Student: This site on a bacterial DUF4160 domain-containing protein mixes acidic side chains, histidines and small hydrophobic residues, mostly on loops. How does a nanobody cover the greasy parts while satisfying the polar groups beside them?

The target sequence is: MPIISMFYGILIRMFFYDTDKHNVPHIHAEFQGDVGVYSIPDGELLAGKLPPKKQKMVVAWIAIHEDELLADWNLAANGKKPFTIRGLDQ

The starting nanobody is: QVQLQESGGGLVQPGGSLRLSCAASGFALGNYFMSWVRQAPGEGREWVSSISRKGGRKYYADSVKGRFTIARDNVKNTLYLLMDSLKSDDTAVYYCARGFPEEGSDSWGQGTQVTVSS

Predicted complex (target, then binder):
């Protein structure tokens, strides 16, 4: 699962394999062993959790990069590697 | 204690309809992303549909899109799956689950059998 962004100790990953198991666009955000799964473009927590301050950063980052994230999801859903997206600290 | 109880399954002819219900207890349904999954005999579980905590977003597997409708009633603490135009391939045990299926749905119901006889 490739890293598509990194900021403030948070790693953002997107599923990359050509599987059609679900049509829920999403990303994985990891921080110090915690994993939260967030929908795109809405930033809804689907599973897991992050500390509240880190969750706010992930949700804001999703809102900033909605179009890029949906483009990345379309690539990933077709078995293609998603491109990296600028982090909040860039 | 957290419990999910599915009901409304049964035997139906192809083209028929069923409404599944999932009664939640021990937690507030409105605080959770919710899903339906199904399992045919000898198969792994297959994601069917999911719904956002407030009901504003609904998601469907391609195999059921246009035929199934997910709904929630957070006041009654109940999740629904309305199934129309049923096919033999829809035969399975249907489970409701808290959360997103691949990232550790942390509670499952006992399931309700749906059988579509050809």
């Amino acid at each position: 699962m490739p890293i598509i962004s990194m900021f403030y100790g948070i790693l953002i990953r997107m599923f990359f394999y050509d599987t059609d198991k679900h049509n829920v666009p999403h990303i994985h955000a990891e921080f110090q062993g915690d994993v939260g799964v967030y929908s795109i473009p809405d930033g809804e927590l689907l599973a897991g959790k992050l500390p509240p301050k880190k969750q706010k950063m992930v949700v804001a980052w999703i809102a900033i990069h909605e179009d890029e994230l949906l483009a990345d999801w379309n690539l990933a859903a077709n078995g293609k590697k998603p491109f990296t997206i600028r982090g909040l600290d860039q | 204690q957290v419990q999910l109880q599915e009901s409304g399954g049964g035997l139906v002819q192809p083209g028929g309809s069923l409404r599944l219900s999932c009664a939640a207890s021990g937690f507030a349904l409105g605080n959770y992303f919710m899903s339906w999954v199904r399992q045919a005999p000898g198969e792994g579980r297959e994601w069917v549909s999911s719904i956002s905590r407030k009901g504003g977003r609904k998601y469907y597997a391609d195999s059921v899109k246009g035929r199934f409708t997910i709904a929630r009633d957070n006041v009654k603490n109940t999740l629904y799956l309305l199934m129309d135009s049923l096919k033999s391939d829809d035969t399975a045990v249907y489970y409701c689950a808290r959360g997103f299926p691949e990232e550790g749905s942390d509670s499952w119901g006992q399931g309700t059998q749906v059988t579509v006889s050809s």

Tutor: We can compare replacements one at a time against the best design so far, called the template. All structures and outcomes here are computed predictions, and real binding may differ. Numbering runs sequentially along each chain and follows no antibody scheme.

At the start, the binder's Arg53 and Arg57 form salt bridges with the target's Glu44 and Asp42, respectively. Binder aromatics, including Phe33, Tyr59 and Phe100, gather around the target's Val24 and Leu46.

Student: What does the first trial, Glu102Asp in the binder's CDR3, do?

Tutor: Predicted affinity stays about level, so the template keeps Glu102. The glutamate only grazes the target's His22, whereas the shorter aspartate rests against it and forms a hydrogen bond. That added contact brings no evident benefit.

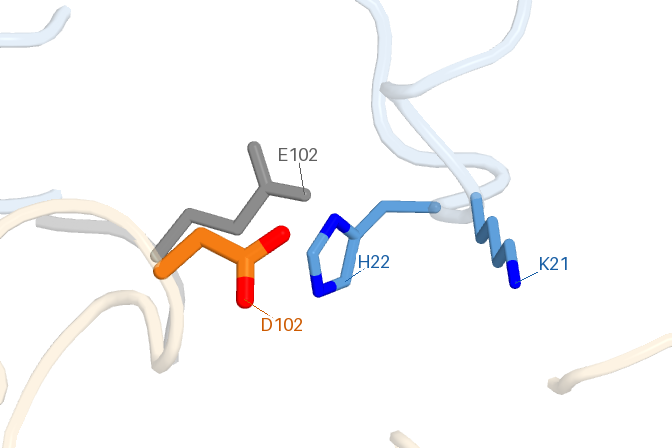
Glu102Asp beside the target's Lys21 and His22, with the old side chain gray, the new one orange and target residues blue. Only one of the repeated predictions is pictured each time, with dashes for its possible hydrogen bonds; the discussion ignores those that don't recur across predictions.

Student: How about Ser52Asn, in CDR2?

Tutor: It is expected to help, and Asn52 enters the template. Serine makes only glancing contact with the target's Glu44, while asparagine hydrogen-bonds to the target's Asp42. The longer side chain probably brings a donor within reach of that carboxylate.

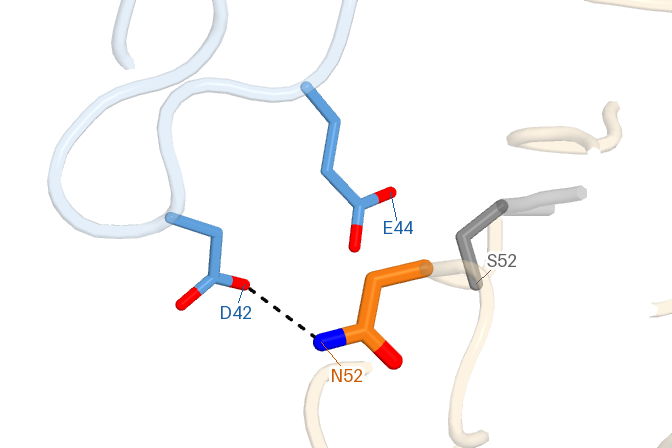
Ser52Asn with the target's Asp42 and Glu44.

Student: And next door, Arg53Asn?

Tutor: Predicted affinity falls, and Arg53 stays. Both residues lie against the target's Glu44 and make a backbone hydrogen bond to it, but neutral asparagine gives up the salt bridge. That is the visible difference, though it does not establish that a charge is required here.

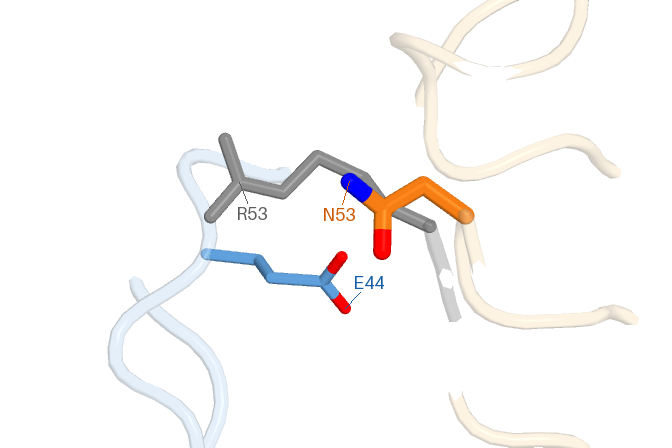
Arg53Asn beside the target's Glu44.

Student: What happens with Glu103Val, in CDR3?

Tutor: It comes out ahead in the prediction and is carried forward. Glutamate has no lasting contact with the target, whereas valine settles against the target's His26 and Val37, both on strands. A nonpolar side chain plausibly suits this patch better than a carboxylate, which prefers water. The gain comes even though the binder's Tyr60 and Asp62 lose hydrogen bonds to the target's Asn23, and binder Tyr59 leaves the target's Pro25.

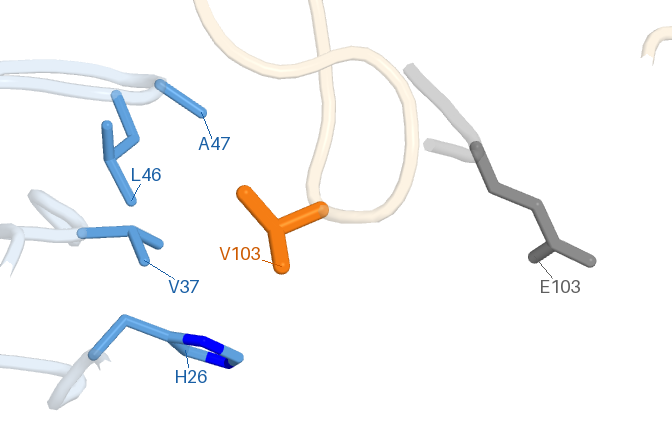
Glu103Val near the target's His26, Val37, Leu46 and Ala47, with the old binder laid onto the new pose.

Student: With Val103 in place, how does Arg53Asn fare?

Tutor: Predicted affinity falls sharply, so the template retains arginine. The binder shifts, and Asn53 hardly reaches the target's Glu44, losing both the salt bridge and the backbone hydrogen bond. Binder Asn52 picks up a hydrogen bond to Glu44, among other new contacts, but binder Phe100 loses a backbone hydrogen bond to the target's Leu46, and the binder's Arg57 and Val103 lose some packing. The same replacement can have wider effects in a different template.

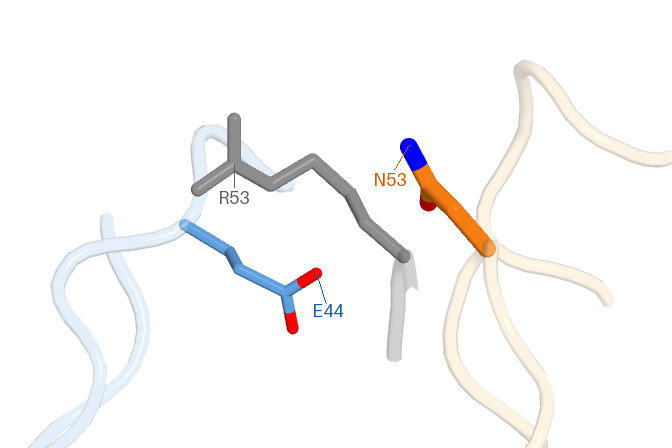
Arg53Asn and the target's Glu44 in close-up.

Student: What if Gly99Glu adds a side chain in CDR3?

Tutor: That is predicted to weaken binding greatly, and it is set aside. Glycine just brushes the target's Leu46. The variant cannot be placed reliably on the target, so there are no new contacts to interpret.

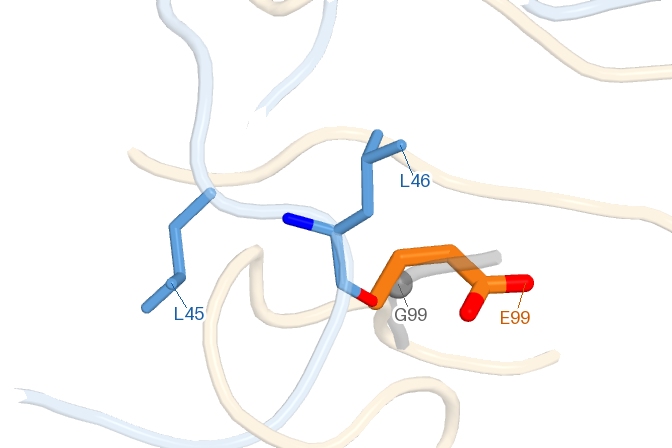
Gly99Glu near the target's Leu45 and Leu46, with the variant laid onto the template's pose.

Student: And an uncharged residue there, Gly99Pro?

Tutor: It comes out far behind in the prediction, and Gly99 remains. The light touch on the target's Leu46 gives way to a complex too uncertain to read. Proline adds bulk and restricts the backbone, so the loop may depend on glycine's small size or flexibility.

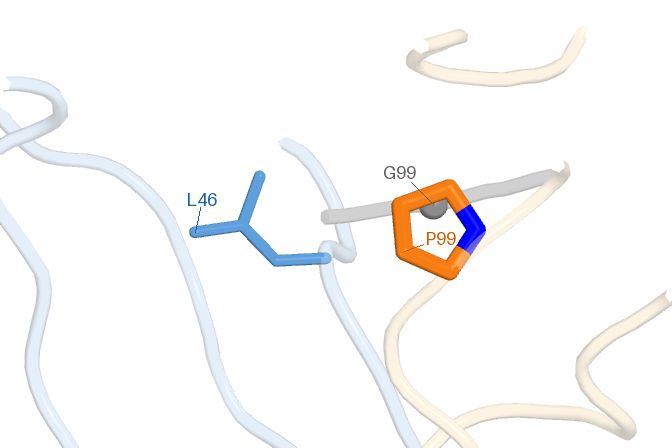
Gly99Pro by the target's Leu46, with the variant laid onto the template's pose.

Student: What does the extra hydroxyl of Phe100Tyr do?

Tutor: Predicted affinity rises, and Tyr100 joins the template. Like phenylalanine, this CDR3 tyrosine covers the target's Val24 and Leu46 and shares a backbone-to-backbone hydrogen bond with Leu46. It adds a hydrogen bond to the backbone of the target's Asn23, while binder Glu102 comes to rest on the target's His22. The likely advantage is a new polar bond with the ring's packing preserved.

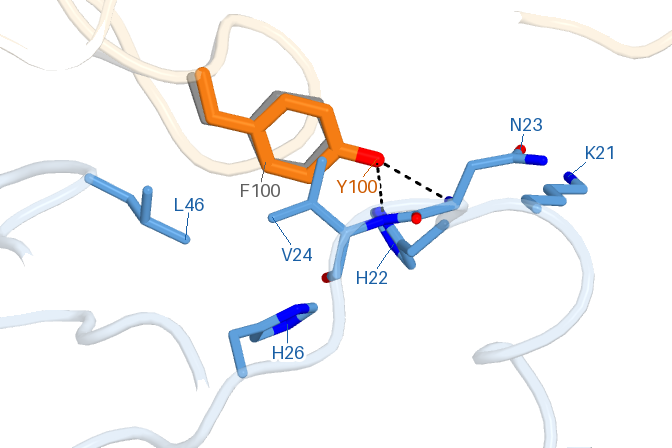
Phe100Tyr among the target's Lys21, His22, Asn23, Val24, His26 and Leu46.

Student: How does Tyr100Ala compare?

Tutor: It is expected to hurt badly, so tyrosine stays. Alanine has neither the ring that covers the target's Val24 and Leu46 nor a hydroxyl for its Asn23, and no dependable arrangement of the complex emerges. This suggests that the tyrosine is an anchor.

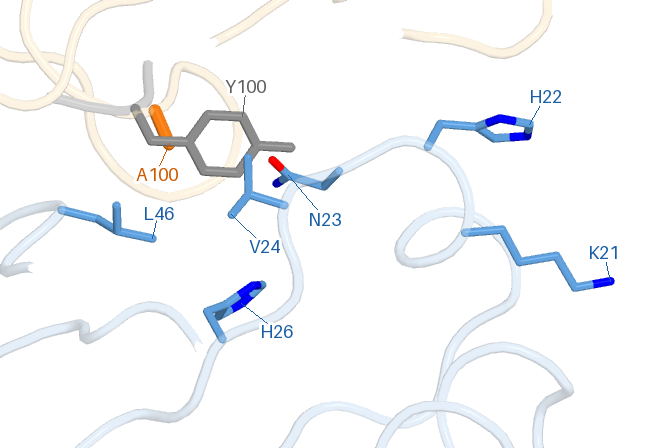
Tyr100Ala with the target's Lys21, His22, Asn23, Val24, His26 and Leu46.

Student: What about Val103Asp?

Tutor: Predicted affinity decreases steeply, and Val103 is kept. Aspartate still meets the target's Val37 but loses its His26. New contacts from the binder's Trp47, Tyr59 and Asp62 to the neighbouring target loop do not compensate. As with glutamate here, stripping water from a carboxylate beside a hydrophobic residue is probably costly.

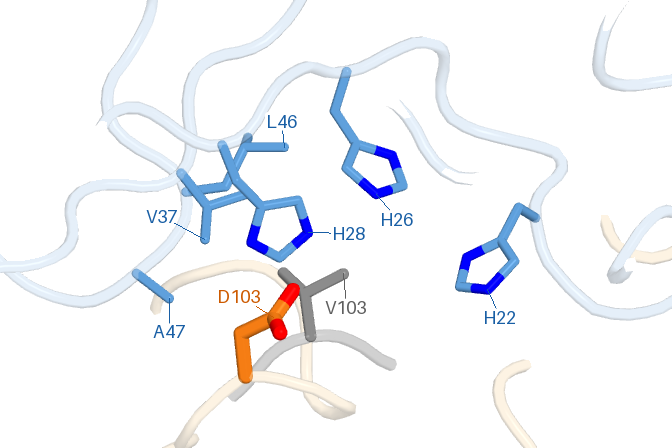
Val103Asp with the target's His22, His26, His28, Val37, Leu46 and Ala47.

Student: Back in CDR2, what comes of Tyr59Leu?

Tutor: A large fall in predicted affinity, which leaves Tyr59 in the template. Either side chain contacts the target's Val24, but with leucine, binder Asn52 loses its hydrogen bond to the target's Asp42, and binder Arg57 parts from the target's Pro41. The broad ring may help hold CDR2 in position for those contacts.

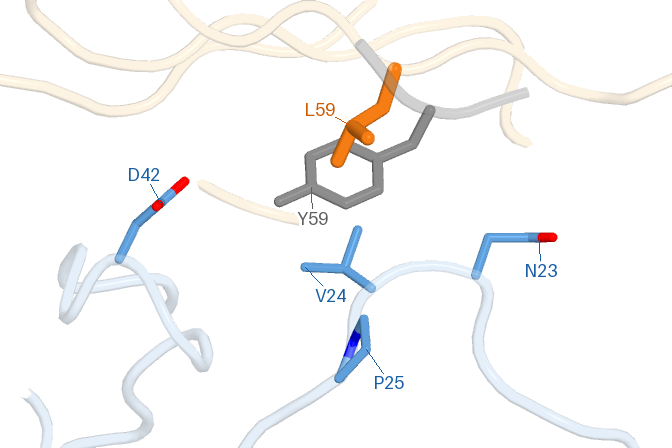
Tyr59Leu near the target's Asn23, Val24, Pro25 and Asp42.

Student: Gly99Ala adds a single methyl group. What is its effect?

Tutor: It is predicted to weaken binding severely, so glycine stays. Once again the binder has no trustworthy placement. Glycine's faint contact with the target's Leu46 cannot explain that, and a need for room or for a particular backbone shape seems more likely.

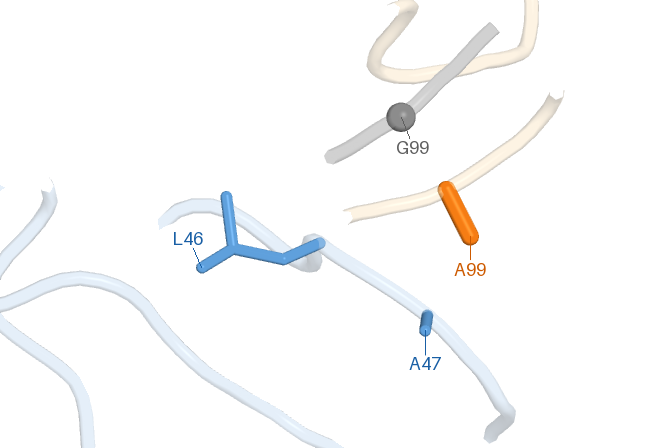
Gly99Ala beside the target's Leu46 and Ala47.

Student: And Val103Leu?

Tutor: Predicted affinity is essentially unchanged, and the template keeps valine. Leucine sits against the same target residues, His26 and Val37. Nonpolar character appears to matter more here than the exact shape.

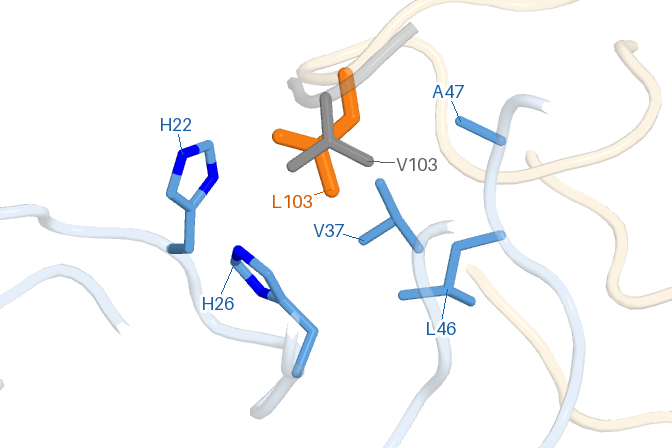
Val103Leu with the target's His22, His26, Val37, Leu46 and Ala47.

Student: In CDR1, how does Phe33His do?

Tutor: It comes out behind in the prediction and is not adopted. Both rings lie on the target's Val24 and Leu46, though with histidine the binder's Arg57 no longer presses against the target's Asp42. The smaller, more polar ring is probably a poorer partner for two hydrophobic side chains.

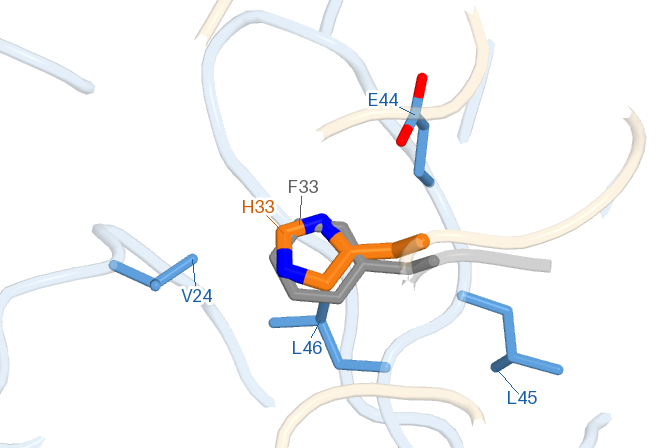
Phe33His near the target's Val24, Glu44, Leu45 and Leu46.

Student: What about a larger ring, Phe33Trp?

Tutor: Predicted affinity falls a long way, so Phe33 remains. Tryptophan keeps the contacts with the target's Val24 and Leu46, extends to its Ser39 and Glu44, and hydrogen-bonds to Glu44. Meanwhile, binder Asn52 loses its bond to the target's Asp42. The bulk may disturb the neighbouring fit, so more contacts need not make a better design.

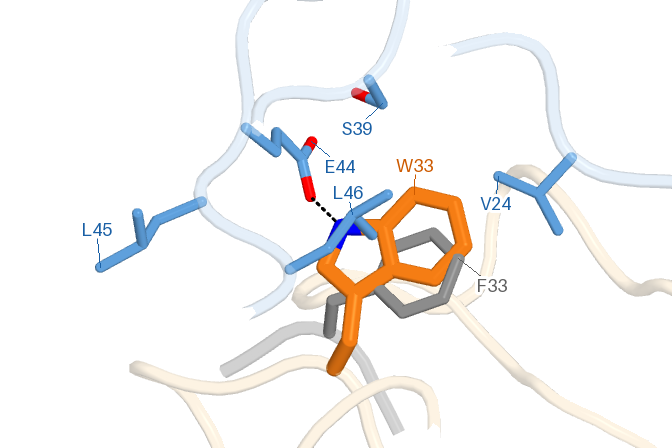
Phe33Trp with the target's Val24, Ser39, Glu44, Leu45 and Leu46.

Student: And tryptophan in CDR3, as Tyr100Trp?

Tutor: This replacement is expected to hurt a great deal, and Tyr100 is retained. Tryptophan preserves the packing on the target's Val24 and Leu46 and the backbone bond to Leu46, but loses the bond to its Asn23. It also contacts the target's His26, which binder Val103 now leaves, and binder Glu102 comes away from the target's His22. The larger ring seems to displace its neighbours.

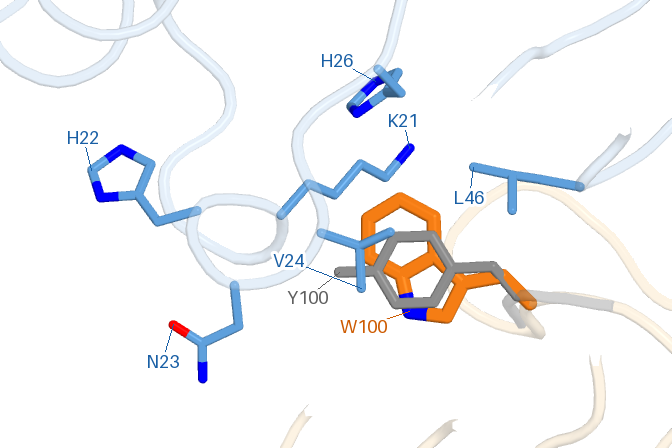
Tyr100Trp among the target's Lys21, His22, Asn23, Val24, His26 and Leu46.

Student: What does the Arg53Ser trial show?

Tutor: It comes out about even in the prediction, and the template keeps Arg53. Serine retains the backbone hydrogen bond to the target's Glu44 and trades arginine's packing and salt bridge for another hydrogen bond to it. Binder Glu102 also loses its packing against the target's His22. So the positive charge looks dispensable. What may count is a side-chain bond to Glu44, which arginine and serine make and asparagine at this position does not.

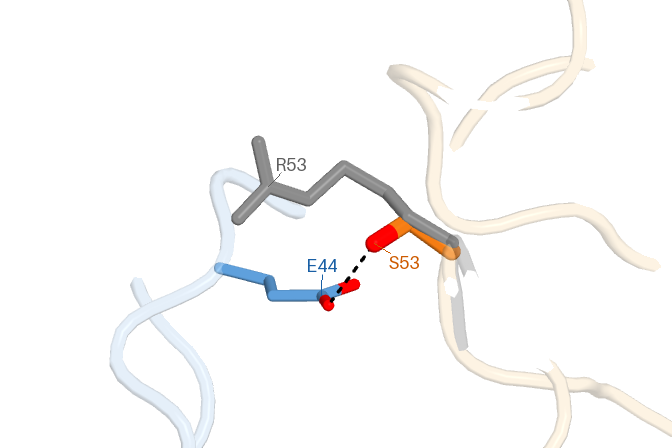
Arg53Ser beside the target's Glu44.

Student: And Gly99Leu?

Tutor: Predicted affinity decreases drastically, and glycine is kept. Although Gly99 skims the target's hydrophobic Leu46, putting leucine there yields no credible docked structure. That fits a position limited by space or backbone shape, whatever the side chain's chemistry.

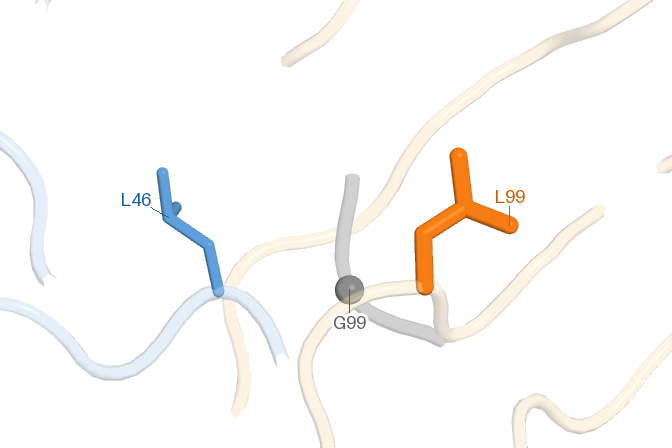
Gly99Leu near the target's Leu46, with the variant laid onto the template's pose.

Student: Which design ranks highest overall?

Tutor: The template carrying Ser52Asn, Glu103Val and Phe100Tyr. It comes out far ahead of the start in the prediction, with moderate confidence in its modelled interface.

Its sequence is: QVQLQESGGGLVQPGGSLRLSCAASGFALGNYFMSWVRQAPGEGREWVSSINRKGGRKYYADSVKGRFTIARDNVKNTLYLLMDSLKSDDTAVYYCARGYPEVGSDSWGQGTQVTVSS

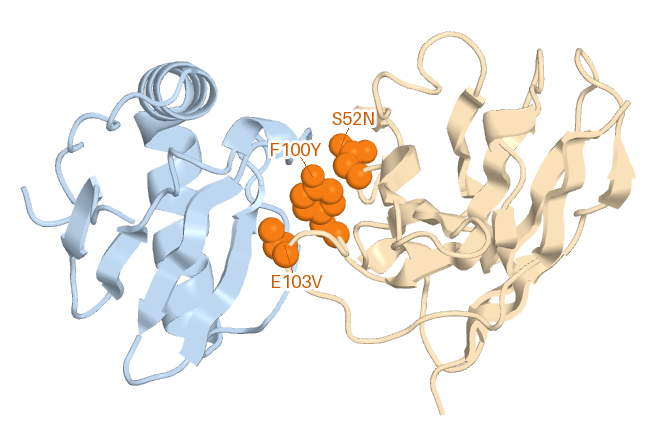
The whole complex, with the target pale blue, the binder pale orange, and the side chains from Ser52Asn, Phe100Tyr and Glu103Val as orange spheres.

Student: So what does this target want from a binder?

Tutor: The predictions favor aromatic rings of fitting size over the target's Val24 and Leu46. The binder's Phe33 and Tyr100 cover both, its Tyr59 adds to the cover on Val24, and Tyr100 also hydrogen-bonds to the target's backbone at Asn23 and Leu46. Beside them, the target's His26 and Val37 suit valine or leucine at binder position 103.

Along the acidic loop, they favor hydrogen-bond donors: the binder's Asn52, alongside the unvaried Arg57, for the target's Asp42, and arginine or serine at binder position 53 for the target's Glu44.

Within the binder, the predictions argue against an acid at 103, asparagine at 53, leucine at 59, histidine at 33, alanine at 100 and tryptophan at either 33 or 100. They also favor leaving Gly99 alone, however little of the target it touches.